User: The target is an acyl-CoA thioesterase from Rhodocyclales.

Target sequence: MTLLPAVPVEIRELVLPMLANHHGTLFAGQGLQLMAKVAFMAARSLANCEVVMAGASAIDFLSPIPIGHVLTLRGQVVRVGRSSMTVQVTGLSEKAGSPATEVLGGTFEMVAIDADGRPCPIALP

Starting nanobody, numbered sequentially along the chain: EVKLVESGGGLVQPGGSLRLSCAASGSISSFIFIGWYRQTPGKQRDLVADIEGNGRTVYGDSVKGRFTISRDNTKNTVYLQMNSLKPEDTAVYYCYGYKRGSSPYWGQGTQVTVSS

Structure prediction before any mutation:
Amino acid sequence: MTLLPAVPVEIRELVLPMLANHHGTLFAGQGLQLMAKVAFMAARSLANCEVVMAGASAIDFLSPIPIGHVLTLRGQVVRVGRSSMTVQVTGLSEKAGSPATEVLGGTFEMVAIDADGRPCPIALP
Amino acid sequence: EVKLVESGGGLVQPGGSLRLSCAASGSISSFIFIGWYRQTPGKQRDLVADIEGNGRTVYGDSVKGRFTISRDNTKNTVYLQMNSLKPEDTAVYYCYGYKRGSSPYWGQGTQVTVSS
């Protein structure tokens, strides 16, 4: 039973008007911020030390996300180096009575750091 | 569901070479990355090498220059050529792969022992 990655981290967000653009859909910048939050939480959960974001790539906004939808973001660490982690984030949008669909995603590079700001080795089980 | 099966492990003398194979039961062309981790008894599991869909390779610091990863998409197989083997390379080597939207795939591992 040797698992990589760790258990996924999920957050759920109701798309409210304050998060939306003038077209009634989630502003892309808010989507990116939510993805970054999930990536941070997933990496910290695995590393058990402070983490910083080193990069982001393959950021996709696949579909508009209307006000009233629930956005579920899932972050999963899918690669672990000595002190680095790659977190894959996916976002599913849903409304009552309809199946969830993938609407956004991205890849985030995270680095574990110790109290001195130096790279912190990540222990895998 | 894709299965990953390792082969090629064994006993080898220091300075020797081994070639590990990881055969997938399905296409590896959709893997974002596929490669190898190893675990030494009493130590943490380390990334050895992986190869991304775009062909980019990543190597652990302790194996750079000695190990080479490659892939053959037509055979759905990933290879790890291990040269200049040292006793410190003794470990169980696990094939590991990731496809977007799935749980990671792991093989059952193959033992490599470097000893005189």

Advisor: Every structure and binding effect discussed here is a computer prediction rather than a measurement.

User: Does the Phe33→Leu variant bind the target less well than the starting design?

Advisor: No, it is predicted to bind far better, and becomes the running best. In CDR1, leucine rests against target Val78 and Arg79, as phenylalanine does. Binder Leu47 and Val58 now reach Arg79 too, and Gln44 hydrogen-bonds to the backbone of target Ile122, though binder Arg100 loses its salt bridge to target Asp60. The smaller side chain may let its neighbours settle closer.

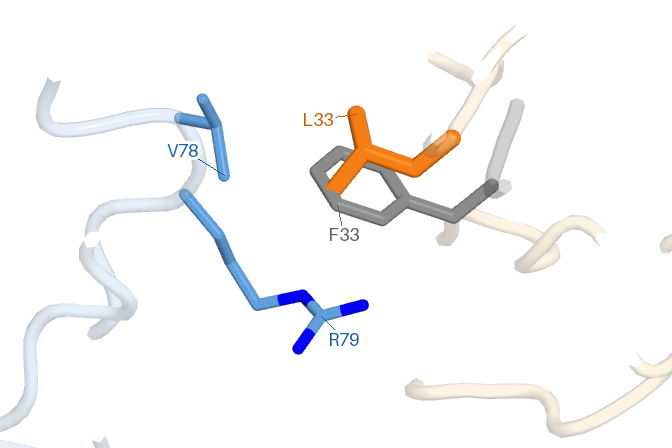
Phe33→Leu beside target Val78 and Arg79, with the old side chain gray, the new one orange and target residues blue. Throughout, dashed lines are the polar contacts of just the one model drawn; a bond that most other predictions lack is treated as absent in the text.

User: I'm deciding whether to order Gly53→Ser + Tyr96→Leu + Gly101→Asp. Does it bind better or worse than the running best?

Advisor: Better; predicted binding improves, and all three substitutions carry forward. In CDR3, Tyr96 touches target Leu4 and Val78 and hydrogen-bonds to the Val78 backbone, whereas Leu96 nestles against target Leu3 and Leu4, a good hydrophobic match. Binder position 53 makes no lasting contact either way, and 101 only grazes target Arg74. This variant doesn't isolate any one substitution's contribution.

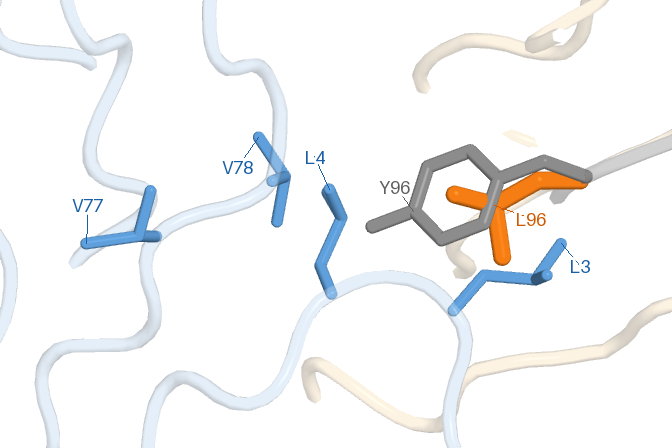
Tyr96→Leu with target Leu3, Leu4, Val77 and Val78.

User: Before I put Ile32→His + Asp50→Glu + Glu52→Asp on the order sheet, does it hurt binding?

Advisor: Yes, predicted binding suffers badly, and no reliable complex emerges. In the running best, Ile32 lies against target Val78 and Gln88, while both CDR2 acids form salt bridges with target Arg79. The substitutions keep those charges but alter their reach, and put a polar ring at a hydrophobic contact. Any of these could be responsible.

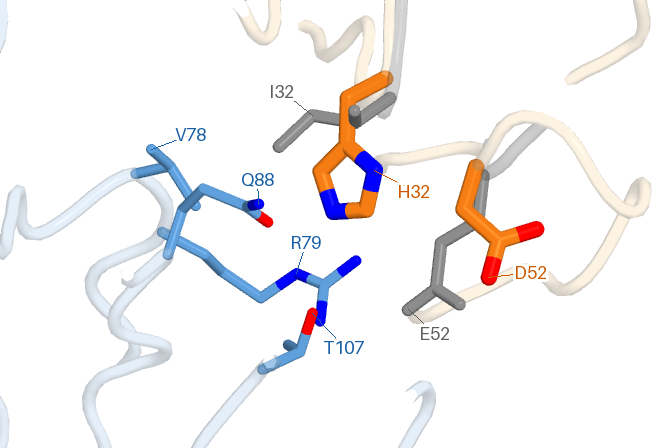
Ile32→His and Glu52→Asp overlaid on the running best's pose, near target Val78, Arg79 and Gln88.

User: How would you characterise the impact of Asp101→Gly on the bound state?

Advisor: Its modelled stability is about the same, so the running best keeps Asp101. The aspartate only brushes target Arg74, to which glycine makes a backbone hydrogen bond. Binder Arg45 and Tyr98 gain hydrogen bonds to the target backbone, while Ser102 leaves target Gln76. The acid at 101 thus seems dispensable to the earlier improvement.

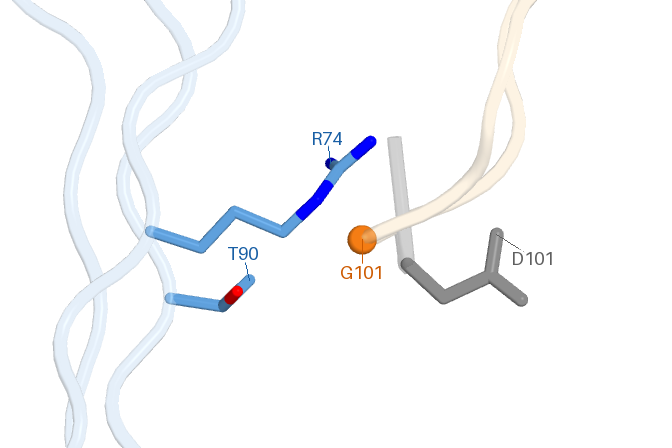
Asp101→Gly near target Arg74 and Thr90.

User: Does Glu52→Tyr + Arg100→Tyr + Ser102→Asp bind less well than the running best?

Advisor: Yes, far less well in the prediction, which cannot place the binder with confidence. The variant removes the charges pairing binder Glu52 with target Arg79, and binder Arg100 with target Asp60 and Glu102, both of which it reaches in the running best. It also puts an acid where Ser102 meets target Gln76. Lost salt bridges are a plausible cause, but the effects are entangled.

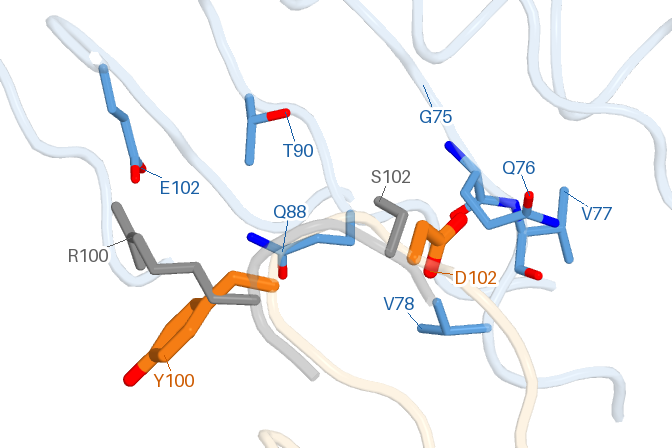
Arg100→Tyr and Ser102→Asp laid onto the running best's pose, near target Gln76, Thr90 and Glu102.

User: I'm considering Leu96→Ile + Arg100→Gly + Ser102→Lys. Is it better or worse than the running best?

Advisor: Worse; computed binding drops sharply, with no dependable pose. Glycine cannot replace Arg100's salt bridges, isoleucine branches differently against target Leu3 and Leu4, and lysine brings bulk and charge beside target Gln76. A positive charge at binder position 102 evidently doesn't rescue this combination.

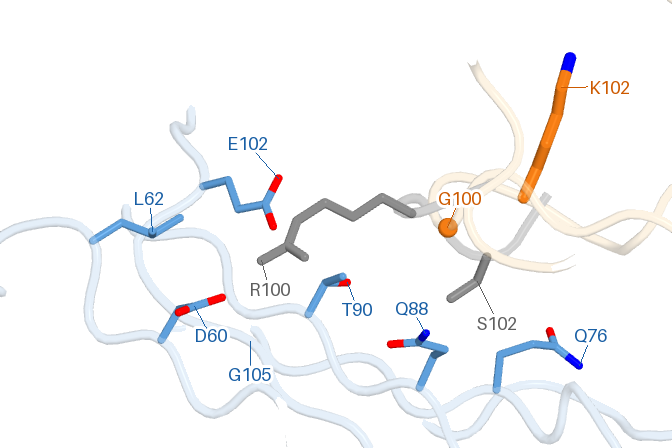
Arg100→Gly and Ser102→Lys with target Asp60, Gln76 and Glu102.

User: Before I order Leu33→Met + Leu96→Met + Arg100→Ile, tell me: does it hurt binding?

Advisor: Yes, binding is expected to suffer greatly, and the binder's placement becomes uncertain. The methionines stay hydrophobic but are more flexible than the leucines they replace, while isoleucine offers no charge to target Asp60 and Glu102. Losing binder Arg100 is again a suspect, although the methionines may share the blame.

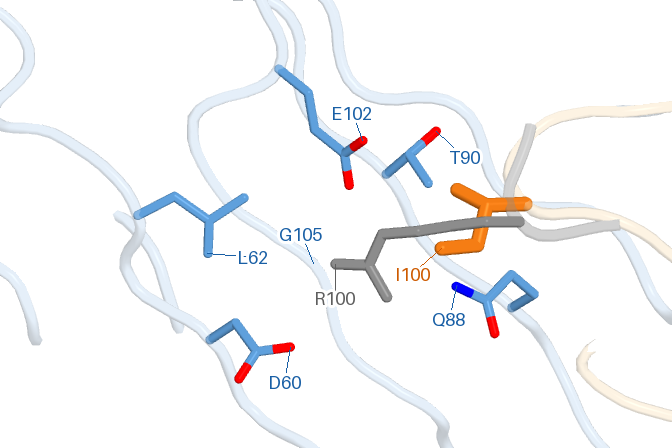
Arg100→Ile superimposed on the running best's pose, near target Asp60, Leu62 and Glu102.

User: What is the impact of Leu96→Arg on the bound state?

Advisor: The modelled bound state is strongly destabilised, leaving no trustworthy arrangement to inspect. Binder Leu96 sits against target Leu3 and Leu4. Arginine would put a long, charged side chain among those nonpolar groups, probably giving up favourable contact with water for little in return.

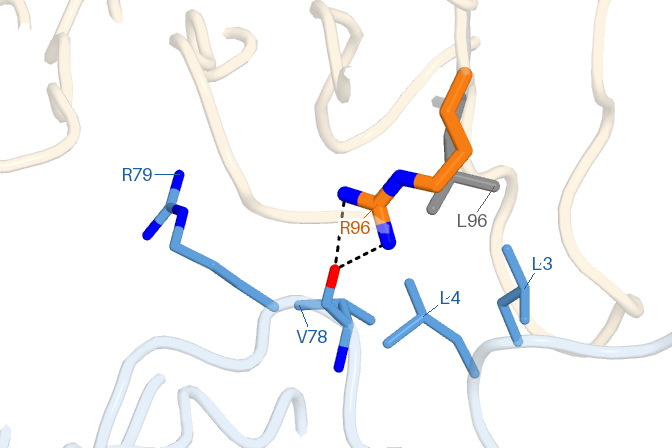
Leu96→Arg with target Leu3, Leu4, Val78 and Arg79.

User: Does the Tyr98→Val variant bind less well than the running best?

Advisor: Yes, it is predicted to bind much less well, and finds no convincing pose. Tyr98 in CDR3 spans target Leu4, Gln76 and Val78, linking the N-terminal loop to a strand. Valine is probably too short to cover both, which suggests that hydrophobicity alone is insufficient here.

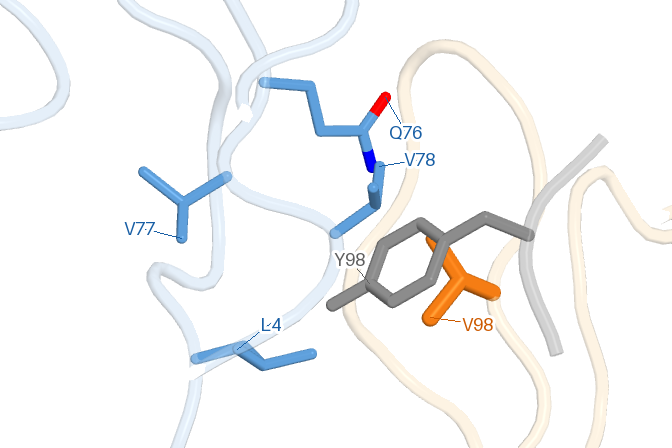
Tyr98→Val beside target Leu4, Gln76 and Val78.

User: I'm weighing an order for Asp50→Ser. Does it bind better or worse?

Advisor: Worse; predicted binding falls steeply. Binder Asp50 forms a salt bridge with target Arg79, whereas the variant docks differently, with Ser50 hydrogen-bonded to target Gln76. The charge pair likely helps set the binder's orientation, which a neutral hydroxyl seems unable to maintain.

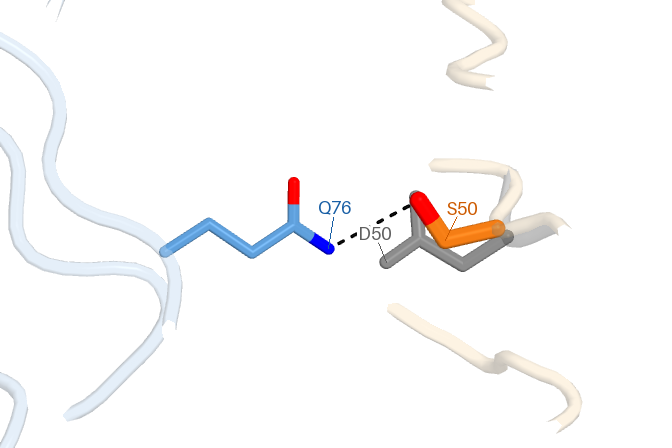
Asp50→Ser near target Gln76, with the earlier binder laid onto the new pose.

User: Before Ile32→Ser + Val58→Ile + Leu96→Tyr goes on the order sheet, does it hurt binding?

Advisor: Yes, computed binding suffers heavily. Ser32 trades isoleucine's packing against target Val78 and Gln88 for a hydrogen bond to Gln88. Ile58 still touches target Arg79, but binder Leu33 no longer does, and Tyr96 keeps target Leu3 while losing Leu4. Even with another bond from the binder's Lys99 backbone to Gln88, the polar gains apparently don't repay the lost packing.

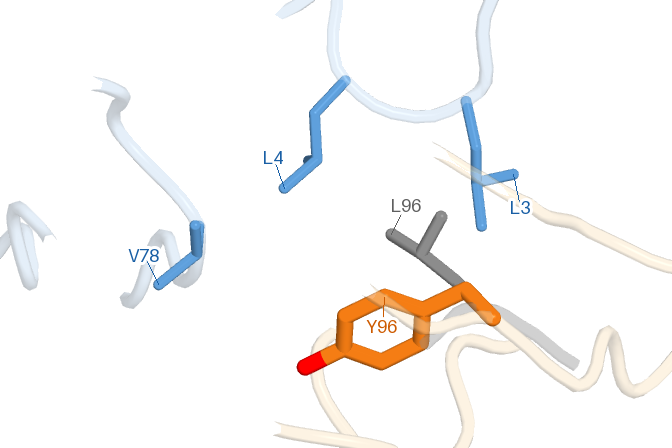
Leu96→Tyr with target Leu3, Leu4 and Val78.

User: How would you describe the effect of Tyr98→Arg on the bound state?

Advisor: It is destabilised in the prediction. Arginine keeps tyrosine's contacts with target Leu4 and Val78, drops Gln76, and hydrogen-bonds to the backbone of target Pro5 and Val77. Among other shifts, binder Tyr37 loses target Leu4, and binder Arg45 moves from target Leu3 to Met1. Arginine's length may explain why it costs less than valine, though it remains an imperfect substitute for the ring.

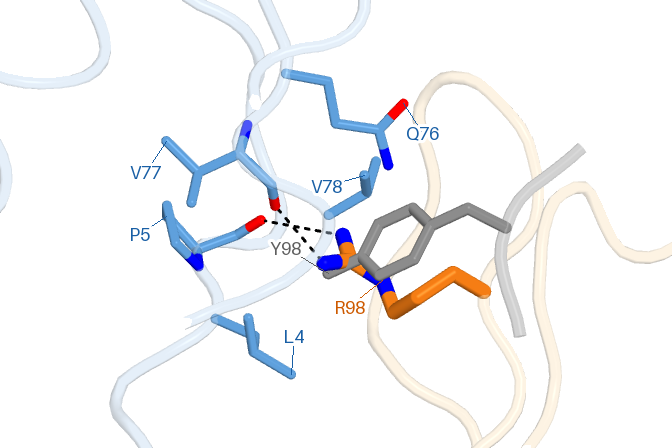
Tyr98→Arg among target Leu4, Pro5, Gln76, Val77 and Val78.

User: Does Val58→Thr + Tyr98→Pro + Ser102→Val bind less well than the running best?

Advisor: Yes, predicted binding is far weaker, with no well-defined complex. Proline removes the ring lying across target Leu4, Gln76 and Val78 and constrains the CDR3 backbone. Threonine adds polarity beside target Arg79, and valine removes a hydroxyl near Gln76. Losing Tyr98 could suffice, judging by the single substitutions there, but it isn't isolated here.

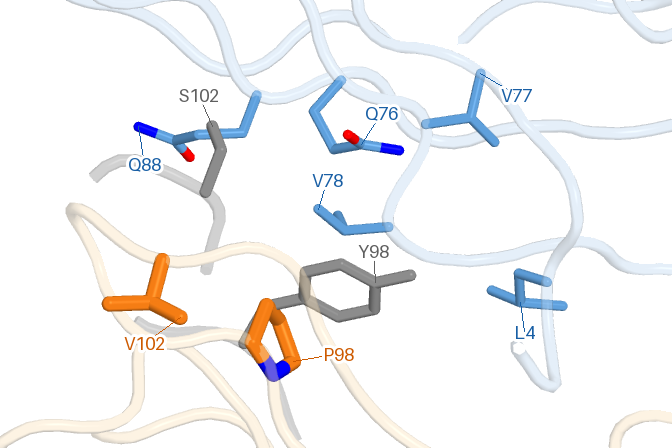
Tyr98→Pro and Ser102→Val overlaid on the running best's pose, with target Leu4, Gln76 and Val78.

User: I'm deciding whether to order Arg100→Ser. Does it bind better or worse?

Advisor: Worse; modelled binding drops. The salt bridges to target Asp60 and Glu102 disappear, and serine scarcely reaches target Thr90. This supports a role for the long, positive side chain. The loss is milder than in the combined variants that replace Arg100, so their other substitutions, or their particular residues at 100, probably add harm.

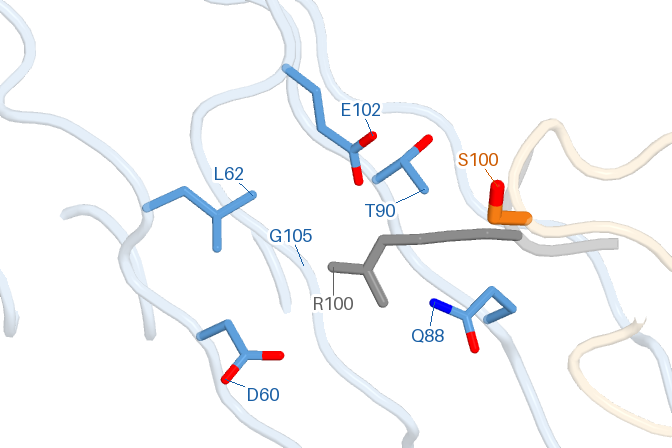
Arg100→Ser with target Asp60, Thr90 and Glu102.

User: Before I list Glu52→Tyr on its own, does it hurt binding?

Advisor: Yes, predicted binding suffers severely, and no credible pose remains. Tyrosine cannot reproduce Glu52's salt bridge to target Arg79, and its bulk may also fit poorly. Binder Asp50 is still present, but doesn't compensate.

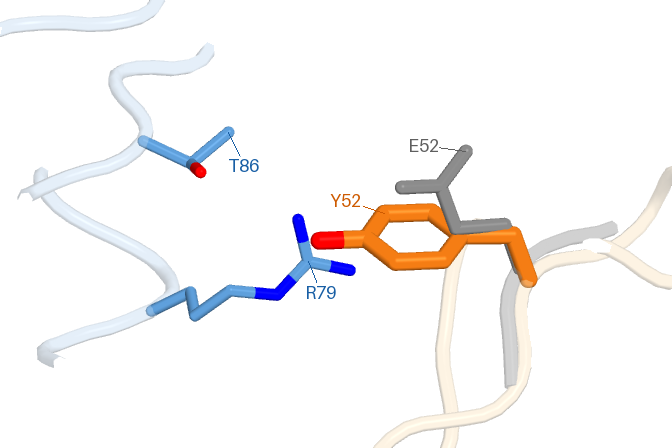
Glu52→Tyr placed on the running best's pose, beside target Arg79 and Thr86.

User: How would you characterise the impact of Ile32→Gln + Leu33→Phe + Leu96→Tyr on the bound state?

Advisor: The computed bound state is greatly destabilised. Gln32 loses target Val78 and only skims Gln88, while Tyr96 leaves target Leu3 and Leu4. Phe33 retains target Val78 and Arg79, but binder Leu47 and Val58 lose Arg79, reversing their gains with Leu33. Binder Asp101 also approaches the like-charged target Glu102. This fits the idea that a ring at 33 holds its neighbours away, without proving it.

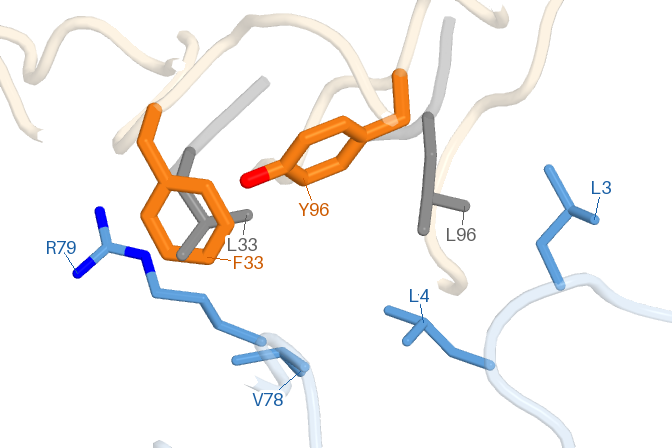
Leu33→Phe and Leu96→Tyr with target Leu3, Leu4, Val78 and Arg79.

User: Does Ile32→Val + Leu33→Tyr + Val58→Ala bind less well than the running best?

Advisor: Yes, far less well by prediction, and its docking is unresolved. All three binder positions normally touch target Val78 or Arg79. Shortening two side chains while enlarging the third plausibly spoils that fit, though their separate effects are unknown.

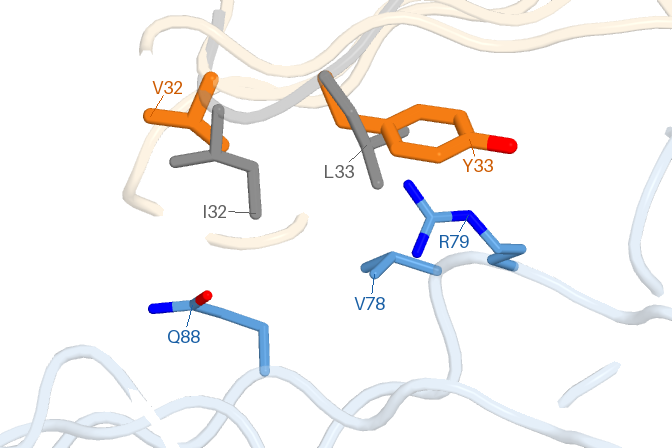
Leu33→Tyr and Ile32→Val laid onto the running best's pose, near target Val78, Arg79 and Gln88.

User: Which design is best overall, and what does this target want from a binder?

Advisor: The best carries Phe33→Leu + Gly53→Ser + Tyr96→Leu + Gly101→Asp. It is predicted to bind far better than the start, with a confidently modelled interface.

Final sequence: EVKLVESGGGLVQPGGSLRLSCAASGSISSFILIGWYRQTPGKQRDLVADIESNGRTVYGDSVKGRFTISRDNTKNTVYLQMNSLKPEDTAVYYCLGYKRDSSPYWGQGTQVTVSS

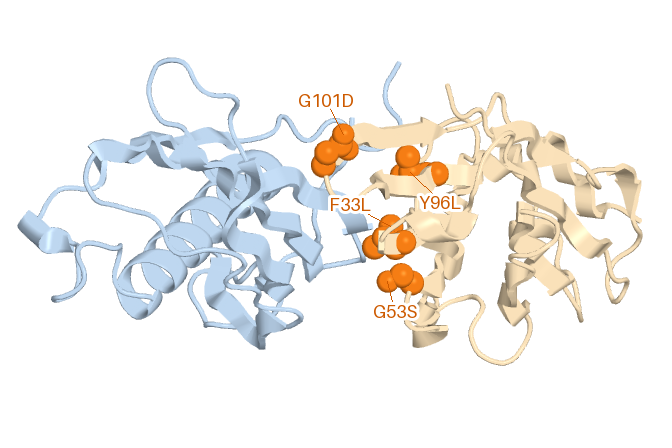
The final complex, with the target pale blue, the binder pale orange and side chains that differ from the start as orange spheres.

The predictions favour surrounding target Arg79 with binder acids Asp50 and Glu52, together with the aliphatic Leu33, Leu47 and Val58. Leucine in place of phenylalanine at 33 is the clearest single gain. They also favour hydrophobic cover for target Val78, Leu3 and Leu4, shared among binder Ile32, Leu33, Leu96 and the broad ring of Tyr98, plus a long, positive Arg100 facing target Asp60 and Glu102.

The preferences at binder positions 32 and 58 are tentative, since they change only in combinations, and 101 accepts either glycine or aspartate. Framework Tyr37, Gln44, Arg45, Tyr94 and Trp106 mainly contact the target's terminal loops, but no variant tests them.

The predictions argue against removing either CDR2 acid or Arg100, putting arginine at 96, replacing Tyr98 with a short or charged residue, and returning an aromatic ring to position 33.